Designing a minibinder for the flagellar protein FlgN

The target is FlgN from Gammaproteobacteria, a chaperone involved in building the flagellum. The binding site is almost entirely helical, with hydrophobic side chains set among charged and polar ones.

Target sequence: MPADAELAARAIIESDRHGVEQLRELLLEERAALSARDAAQLEITVQQKLLCLQALDANEAQRRQLLARQHANDWPELLRGMDAALAKDWSMLLERLHEVAQLGEINERIVNRSSRTTSRMLALLRGQIAPVGVYDRSGRTHACGDNRPITSA

Starting binder, 67 residues with three helices: MKRFSKKKMEEMLKKNSEILKSKKKELDELLEEEDDDDDDDGDISFRKYLFILFRGHMVVLYFYLRL

A model of the two together, with the target as the first chain:
């Protein structure tokens, strides 16, 4: 029944919208925890974020199944046969998800910067304690850049 | 309230890594078809953004587990 399909589409969009809104808030909390190096808060937000992502992932399977049942190639096509407000809701959902993905990329960059710093600290410690573990290639200590080429002497 | 132990989160990380690899392969195949008439029909964009979010989550989870 087309009415059953419209109800399913509306429920999926509503669920996605809710999950995307929750994810946005969690990513802001995650950024704050990363900046403060608050491991306890980060643990909480990471777990909550995973649940949101799992819910959105589960809805992806439902979105594909609804397309198959209705013989539509994509959601814009599917929604053309339904309440016009749903097409508008879908478009807004995509805009919000795009914005939220950008927030996720900001947090990813924060972590990548922190990981480089951690990796540099470990490399310095290995050079002092275990030089062989620091060099995967047959490099020498002069190749490690611990001595500047410019000499004042 | 703690829902998962670190051990459970490490198990979820391994599962997420497998999921992420599968989503990347699926997305790459769809993007190669993007030059067809179905360029950016919204479904591809949704899957692309969700992939980006899963990738970022895995990066942050890796970072947390190594604190």
């Amino acid at each position: 029944m087309p009415a059953d399909a419209e109800l399913a589409a509306r429920a999926i969009i509503e669920s996605d919208r809710h999950g995307v809104e929750q994810l946005r808030e969690l990513l802001l909390e995650e950024r704050a925890a990363l900046s403060a190096r608050d491991a306890a808060q980060l643990e909480i937000t990471v777990q909550q974020k995973l649940l949101c992502l799992q819910a959105l992932d589960a809805n992806e399977a439902q979105r594909r199944q609804l397309l198959a049942r209705q013989h539509a190639n994509d959601w814009p096509e599917l929604l053309r046969g339904m309440d016009a407000a749903l097409a508008k809701d879908w478009s807004m959902l995509l805009e919000r998800l795009h914005e939220v993905a950008q927030l996720g990329e900001i947090n990813e960059r924060i972590v990548n910067r922190s990981s480089r710093t951690t990796s540099r600290m470990l490399a310095l410690l290995r050079g002092q304690i275990a030089p062989v573990g620091v060099y995967d290639r047959s490099g020498r200590t002069h190749a490690c850049g611990d001595n500047r080429p410019i000499t004042s002497a | 309230m703690k829902r998962f132990s670190k051990k459970k989160m490490e198990e979820m990380l391994k599962k997420n890594s497998e999921i992420l690899k599968s989503k990347k392969k699926e997305l790459d195949e769809l993007l190669e078809e993007e030059d067809d008439d179905d360029d950016d029909d919204g479904d591809i964009s949704f899957r692309k953004y969700l992939f980006i979010l899963f990738r970022g989550h895995m990066v942050v989870l890796y970072f947390y587990l190594r604190l």

All structures are computed, and every verdict on binding comes from a prediction, with nothing measured. Each trial makes one or more swaps in the binder and is compared with the parent sequence, the best design up to that point.

1. Is the F46E variant predicted to be affinity-enhancing, affinity-reducing or neutral? Affinity-reducing, by a wide margin. The binder's F46, on helix 3, sits in a pocket formed by the target's W90, L93, L94 and L97, with D16 and R63 alongside. With glutamate, the model cannot place the binder reliably. The likely cause is that a charge replaces an aromatic ring in mostly hydrophobic surroundings.

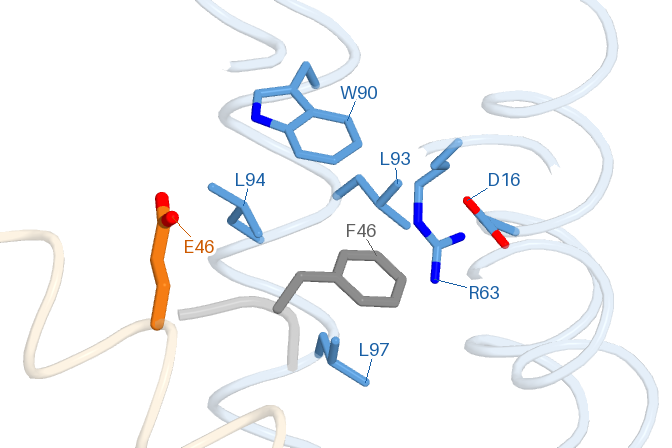
F46E laid onto the parent's pose near target D16, R63, W90 and L97, with the old side chain gray, the new one orange and target residues blue. Each close-up shows one of several predicted models, with close polar atoms joined by dashes; the text counts only contacts that most of the models share.

2. Is the variant with G56Q, H57L and L67Q a weaker or stronger partner for the target? Stronger, the prediction says. On helix 3, G56 only grazes the target's E108, whereas glutamine hydrogen-bonds to the backbone of target A101 and lies against G104. Leucine at 57 keeps histidine's neighbors, target V46, K49, L50 and L53, and plausibly suits that greasy patch better. At the binder's tail, Q67 gives up leucine's contact with target A39. No swap can be credited alone, and all three enter the parent sequence.

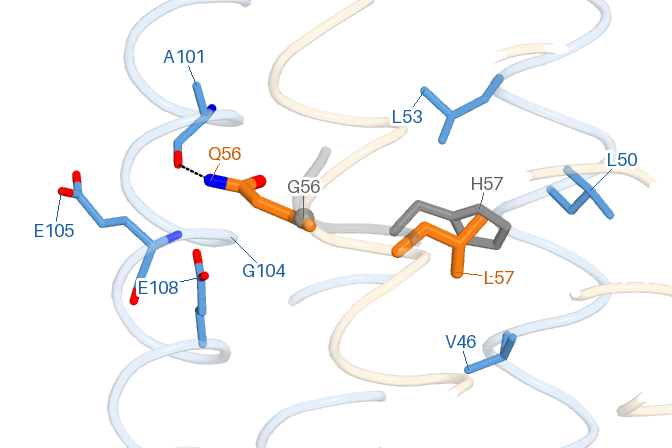
H57L and G56Q with target V46, L50, L53, A101 and G104.

3. Weaker or stronger: the binder with K25I, Q56W and V60K? Much weaker in the prediction, which yields no trustworthy arrangement of the complex. The binder's K25, on helix 2, has no lasting contact to lose. Tryptophan at 56 cannot be assumed to keep glutamine's backbone hydrogen bond and may crowd target G104. Lysine at 60 puts a long, charged chain where valine meets target E30 and L42. Either helix 3 swap could be responsible.

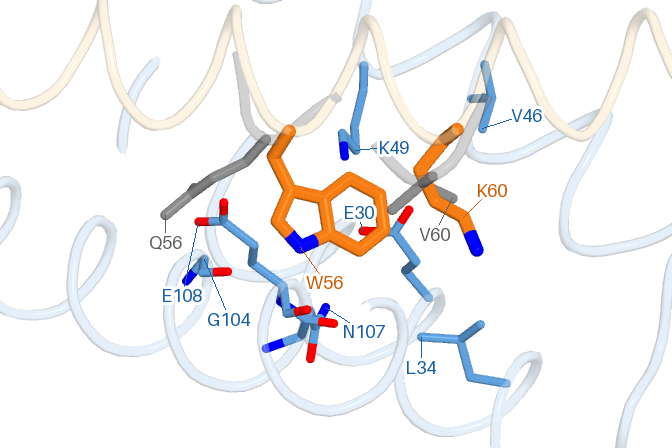
Q56W and V60K with target E30, V46, G104 and E108.

4. Is K23Y a swap I would regret ordering? No, it is predicted to improve binding. In the loop between helices 1 and 2, the binder's K23 forms salt bridges with target D57 and E60. Tyrosine trades these for a hydrogen bond to D57 while resting against it. The binder's L20 and K21 also come to touch target L125, and its L30 reaches target L122, so the gain may come partly from better seating of the flanking helices. Y23 joins the parent sequence.

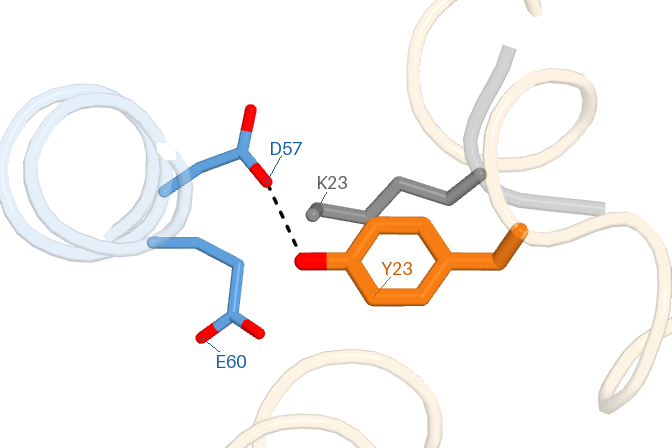
K23Y with target D57 and E60.

5. How does predicted binding shift, if at all, with F4L, L53F and V59T? It shifts downward. Position 4, in the binder's opening loop, hardly engages the target either way. Phenylalanine at 53 keeps leucine's contacts with target L23, L53 and V100 and adds L97 and A101. Threonine at 59 hydrogen-bonds to target E108 but leaves M121. Meanwhile the binder's K21, L30 and L31 lose touch with target L125 and L122. Perhaps the larger ring unsettles the fit, though its effect is not isolated.

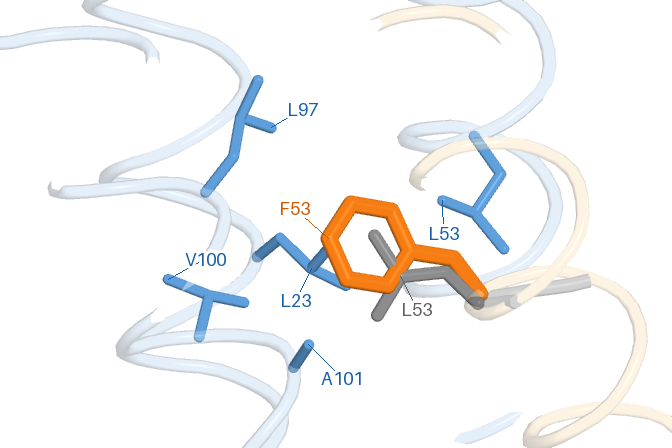
L53F with target L23, L53, L97, V100 and A101.

6. Should V59K go into an affinity-maturation round? It is optional, since predicted binding is about the same. The binder's V59 lies against target E108, N112 and M121. Lysine keeps E108 and M121 as neighbors and adds a salt bridge to E108. Such ion pairs often repay little more than the cost of shedding water, which may be the case here. The parent sequence keeps valine.

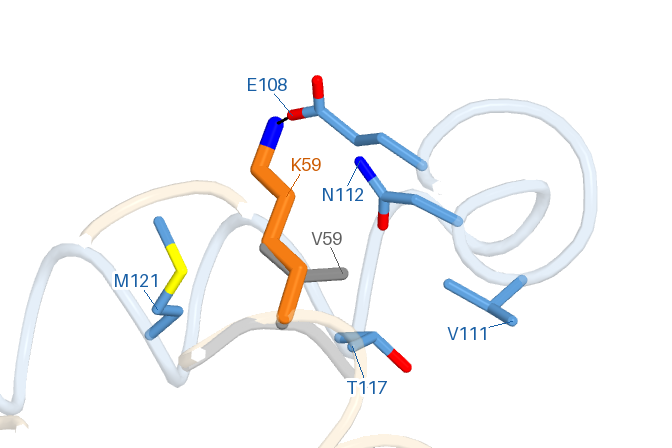
V59K with target E108, N112 and M121.

7. Do S5Q, L20W and Y49K together enhance predicted affinity, reduce it or leave it alone? They reduce it sharply, and the binder's placement becomes uncertain. In the parent sequence, S5 hydrogen-bonds through its backbone to target E43, and L20 touches target L125. Y49, on helix 3, covers target L97, H98 and A101 and hydrogen-bonds to H98. Lysine would be a poor substitute for that ring, but tryptophan's bulk at 20 could also be to blame.

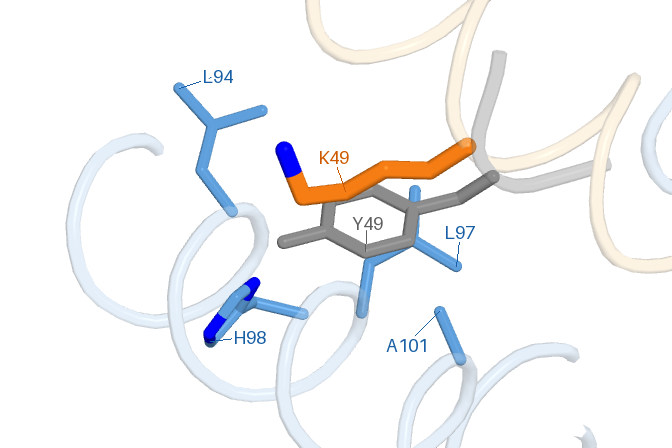
Y49K with target L94, L97, H98 and A101.

8. Is the variant with Y49V, M58Q and F63P a weaker or stronger partner? Weaker, going by the prediction. Valine at 49 reaches only target L97, losing A101 and the hydrogen bond to H98. Glutamine at 58 still meets target M121 and L125, but brings a polar group to hydrophobic partners. Proline at 63 still touches target V111, though prolines tend to disrupt helices. Each is a plausible contributor.

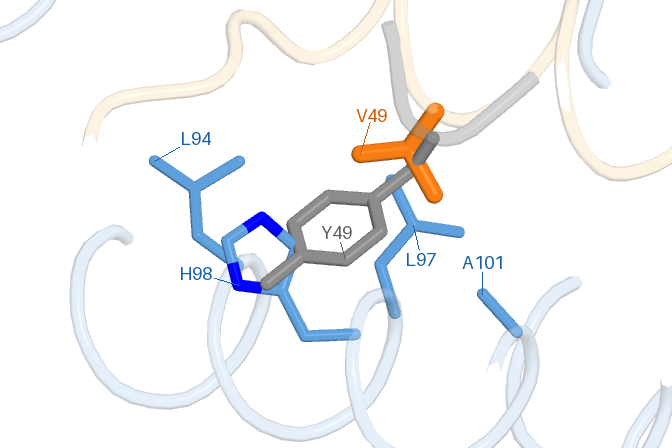
Y49V with target L94, L97, H98 and A101.

9. Weaker or stronger: the binder with F4N, F46L and L57S? Weaker, as modelled. Asparagine at 4 holds nothing on the target. Leucine at 46 keeps target R63, W90 and L97 but no longer reaches D16, L93 or L94. Serine at 57 hydrogen-bonds to target K49 and gives up target L53. The binder moves, losing contacts with target L122 and L125. Smaller side chains seem to underfill both hydrophobic sites.

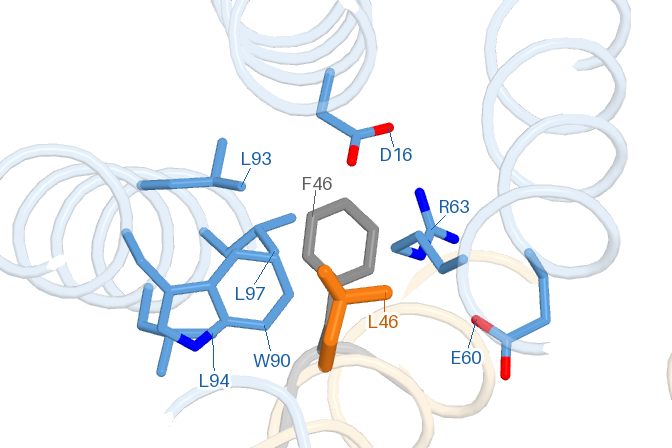
F46L with target D16, R63, W90, L93, L94 and L97.

10. Would I regret ordering S17I, Q56Y and Y62E together? Probably, as predicted binding gets worse. Position 17, on helix 1, has little contact before or after. Tyrosine at 56 spreads over target G104, E105 and E108 but lacks glutamine's hydrogen bond to the A101 backbone, and the binder's R55 loses its salt bridge to target E108. Glutamate at 62 abandons tyrosine's contact with target T117. Any of these losses may matter.

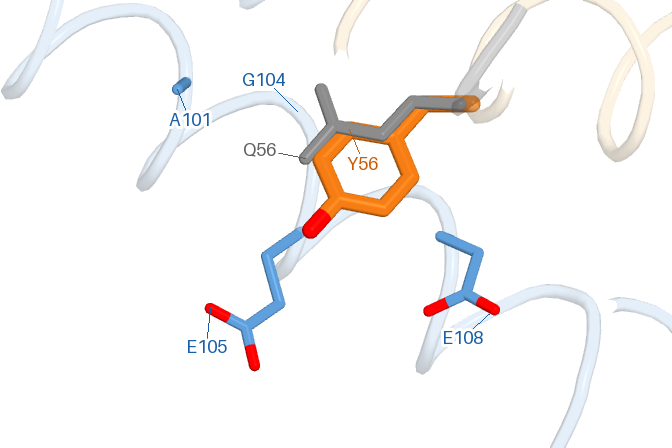
Q56Y with target A101, G104, E105 and E108.

11. Which way, if any, does predicted binding move with F4K, I19K and F46H? Steeply downward. Lysine at 4 finds no partner, and lysine at 19 exchanges isoleucine's contact with target Q54 for a salt bridge to target D57. Histidine at 46 hydrogen-bonds to target E60 but loses the pocket contacts, and the binder sits differently. As with glutamate, polarity at 46 is the likeliest cause, although the other swaps may contribute.

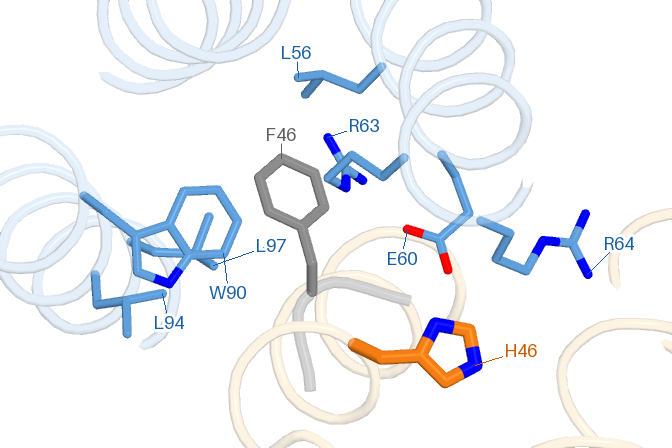
F46H with target E60, R63, W90, L94 and L97.

12. Do F46Y, F54Y and R66K belong in an affinity-maturation round? No, together they are predicted to undermine binding. Tyrosine at 46 keeps much of the pocket and hydrogen-bonds to target D16 and the L56 backbone. Tyrosine at 54 adds hydrogen bonds to target D57 and the L53 backbone. Position 66 stays clear of the target. Yet the binder is displaced and loses contacts with target L122 and L125, suggesting that accommodating the hydroxyls costs more than their bonds return.

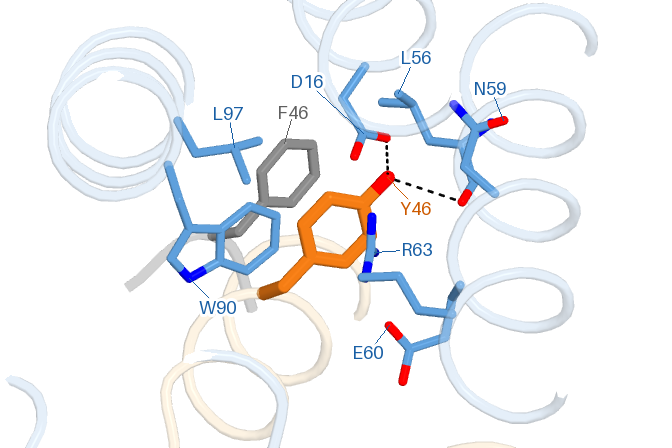
F46Y with target D16, L56, E60, R63, W90 and L97.

13. Is the variant with M1L, V60T and Y64L expected to be affinity-enhancing, affinity-reducing or neutral? Affinity-enhancing. The binder's M1 has no settled partner, while leucine lies against target A40, Q41 and I44, and the nearby binder R3 gains a salt bridge to target E43. Threonine at 60 rests on target V46, which valine only brushes. Leucine at 64 drops tyrosine's hydrogen bond to the target's A39 backbone and nestles against L42, E43 and V46. The swaps may jointly tighten this end of the interface, and all three enter the parent sequence.

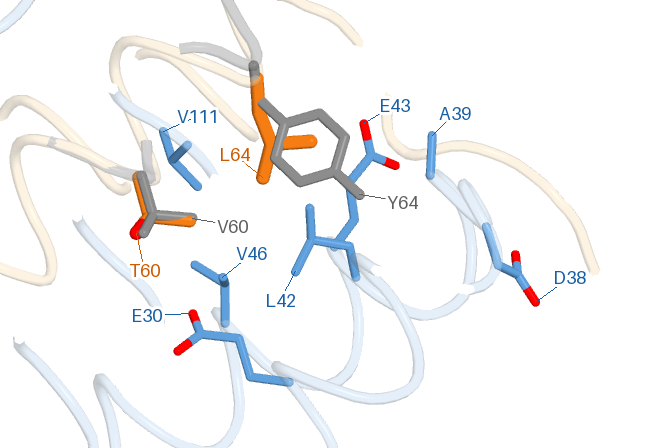
Y64L and V60T with target A39, L42, E43 and V46.

14. Is the R47S variant a weaker or stronger partner? Apparently neither, by prediction. The binder's R47, on helix 3, touches target E60 but also sits near the like charge of target R64. Serine makes only glancing contact with either, and the binder's E26 gains a salt bridge to R64. Lost contact and relieved repulsion may cancel. The parent sequence keeps arginine.

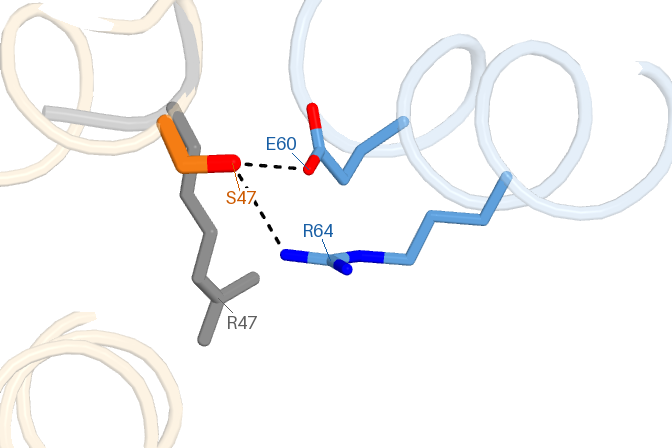
R47S with target E60 and R64.

15. Weaker or stronger: the binder with L20A, E26Y and R47S? Neither, as computed. Alanine at 20 retains only a trace of leucine's contact with target L125, position 26 stays unengaged, and serine at 47 here hydrogen-bonds to target E60. These positions seem fairly tolerant, though offsetting effects are possible. The parent sequence is unchanged.

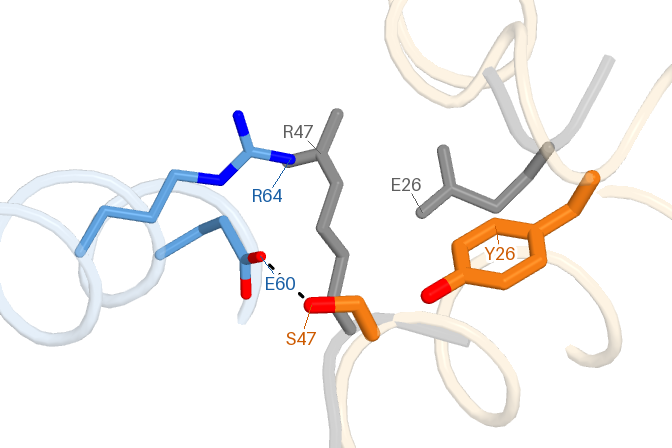
R47S and E26Y with target E60 and R64.

16. Is L30F a swap I would regret ordering? Not really, as predicted binding is essentially unchanged. On the binder's helix 2, leucine and phenylalanine both lean on target L122. The ring finds no new partner, so its extra size appears to add nothing, and leucine stays.

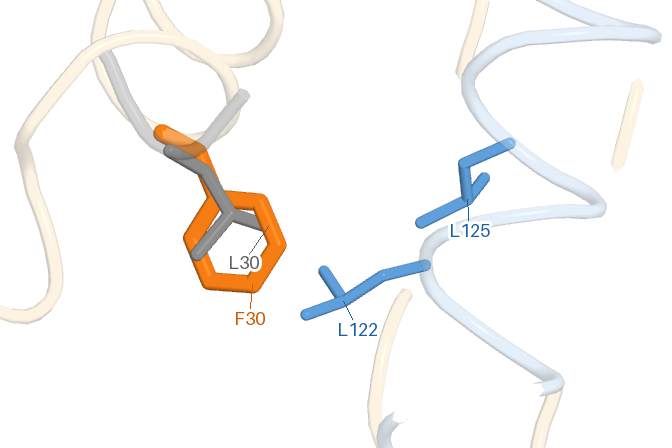
L30F with target L122 and L125.

The best design is that of trial 13, carrying M1L, K23Y, G56Q, H57L, V60T, Y64L and L67Q. It is predicted to bind far better than the start, with a confidently modelled interface.

Final binder: LKRFSKKKMEEMLKKNSEILKSYKKELDELLEEEDDDDDDDGDISFRKYLFILFRQLMVTLYFLLRQ

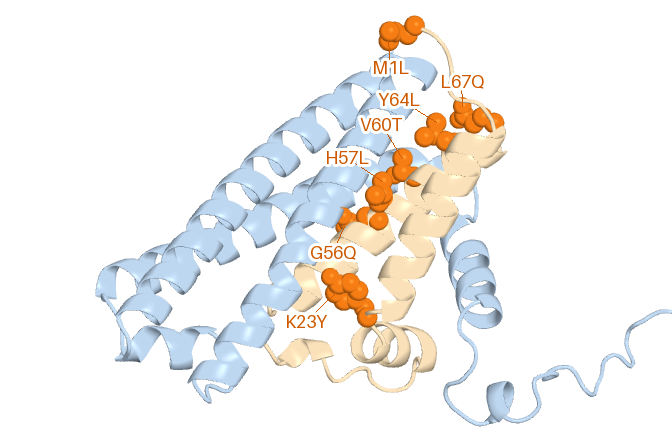
The whole final complex, with the target pale blue, the binder pale orange and side chains that differ from the start as orange spheres.

The predictions favor a binder that lays a largely hydrophobic helix 3 along FlgN. The clearest requirement is phenylalanine at binder position 46, in the pocket of target W90, L93, L94 and L97. Evidence from combined swaps also supports the binder's Y49 against target H98, leucine at 53, glutamine at 56 for the target's A101 backbone, and leucine at 57 against target V46, L50 and L53. The binder's L1, T60 and L64 are favored as a set around target A40 to V46. Tyrosine at 23, facing target D57, helps by itself, and the binder's contacts with target L122 and L125 fade in several weaker variants. Positions 30, 47 and 59 accept the single swaps tried.

The predictions argue against charge or polarity at 46 and, less directly, against large rings at 56 and shrinking the side chains at 49 and 57. They give no reason to add hydrogen bonds or salt bridges at the expense of hydrophobic fit.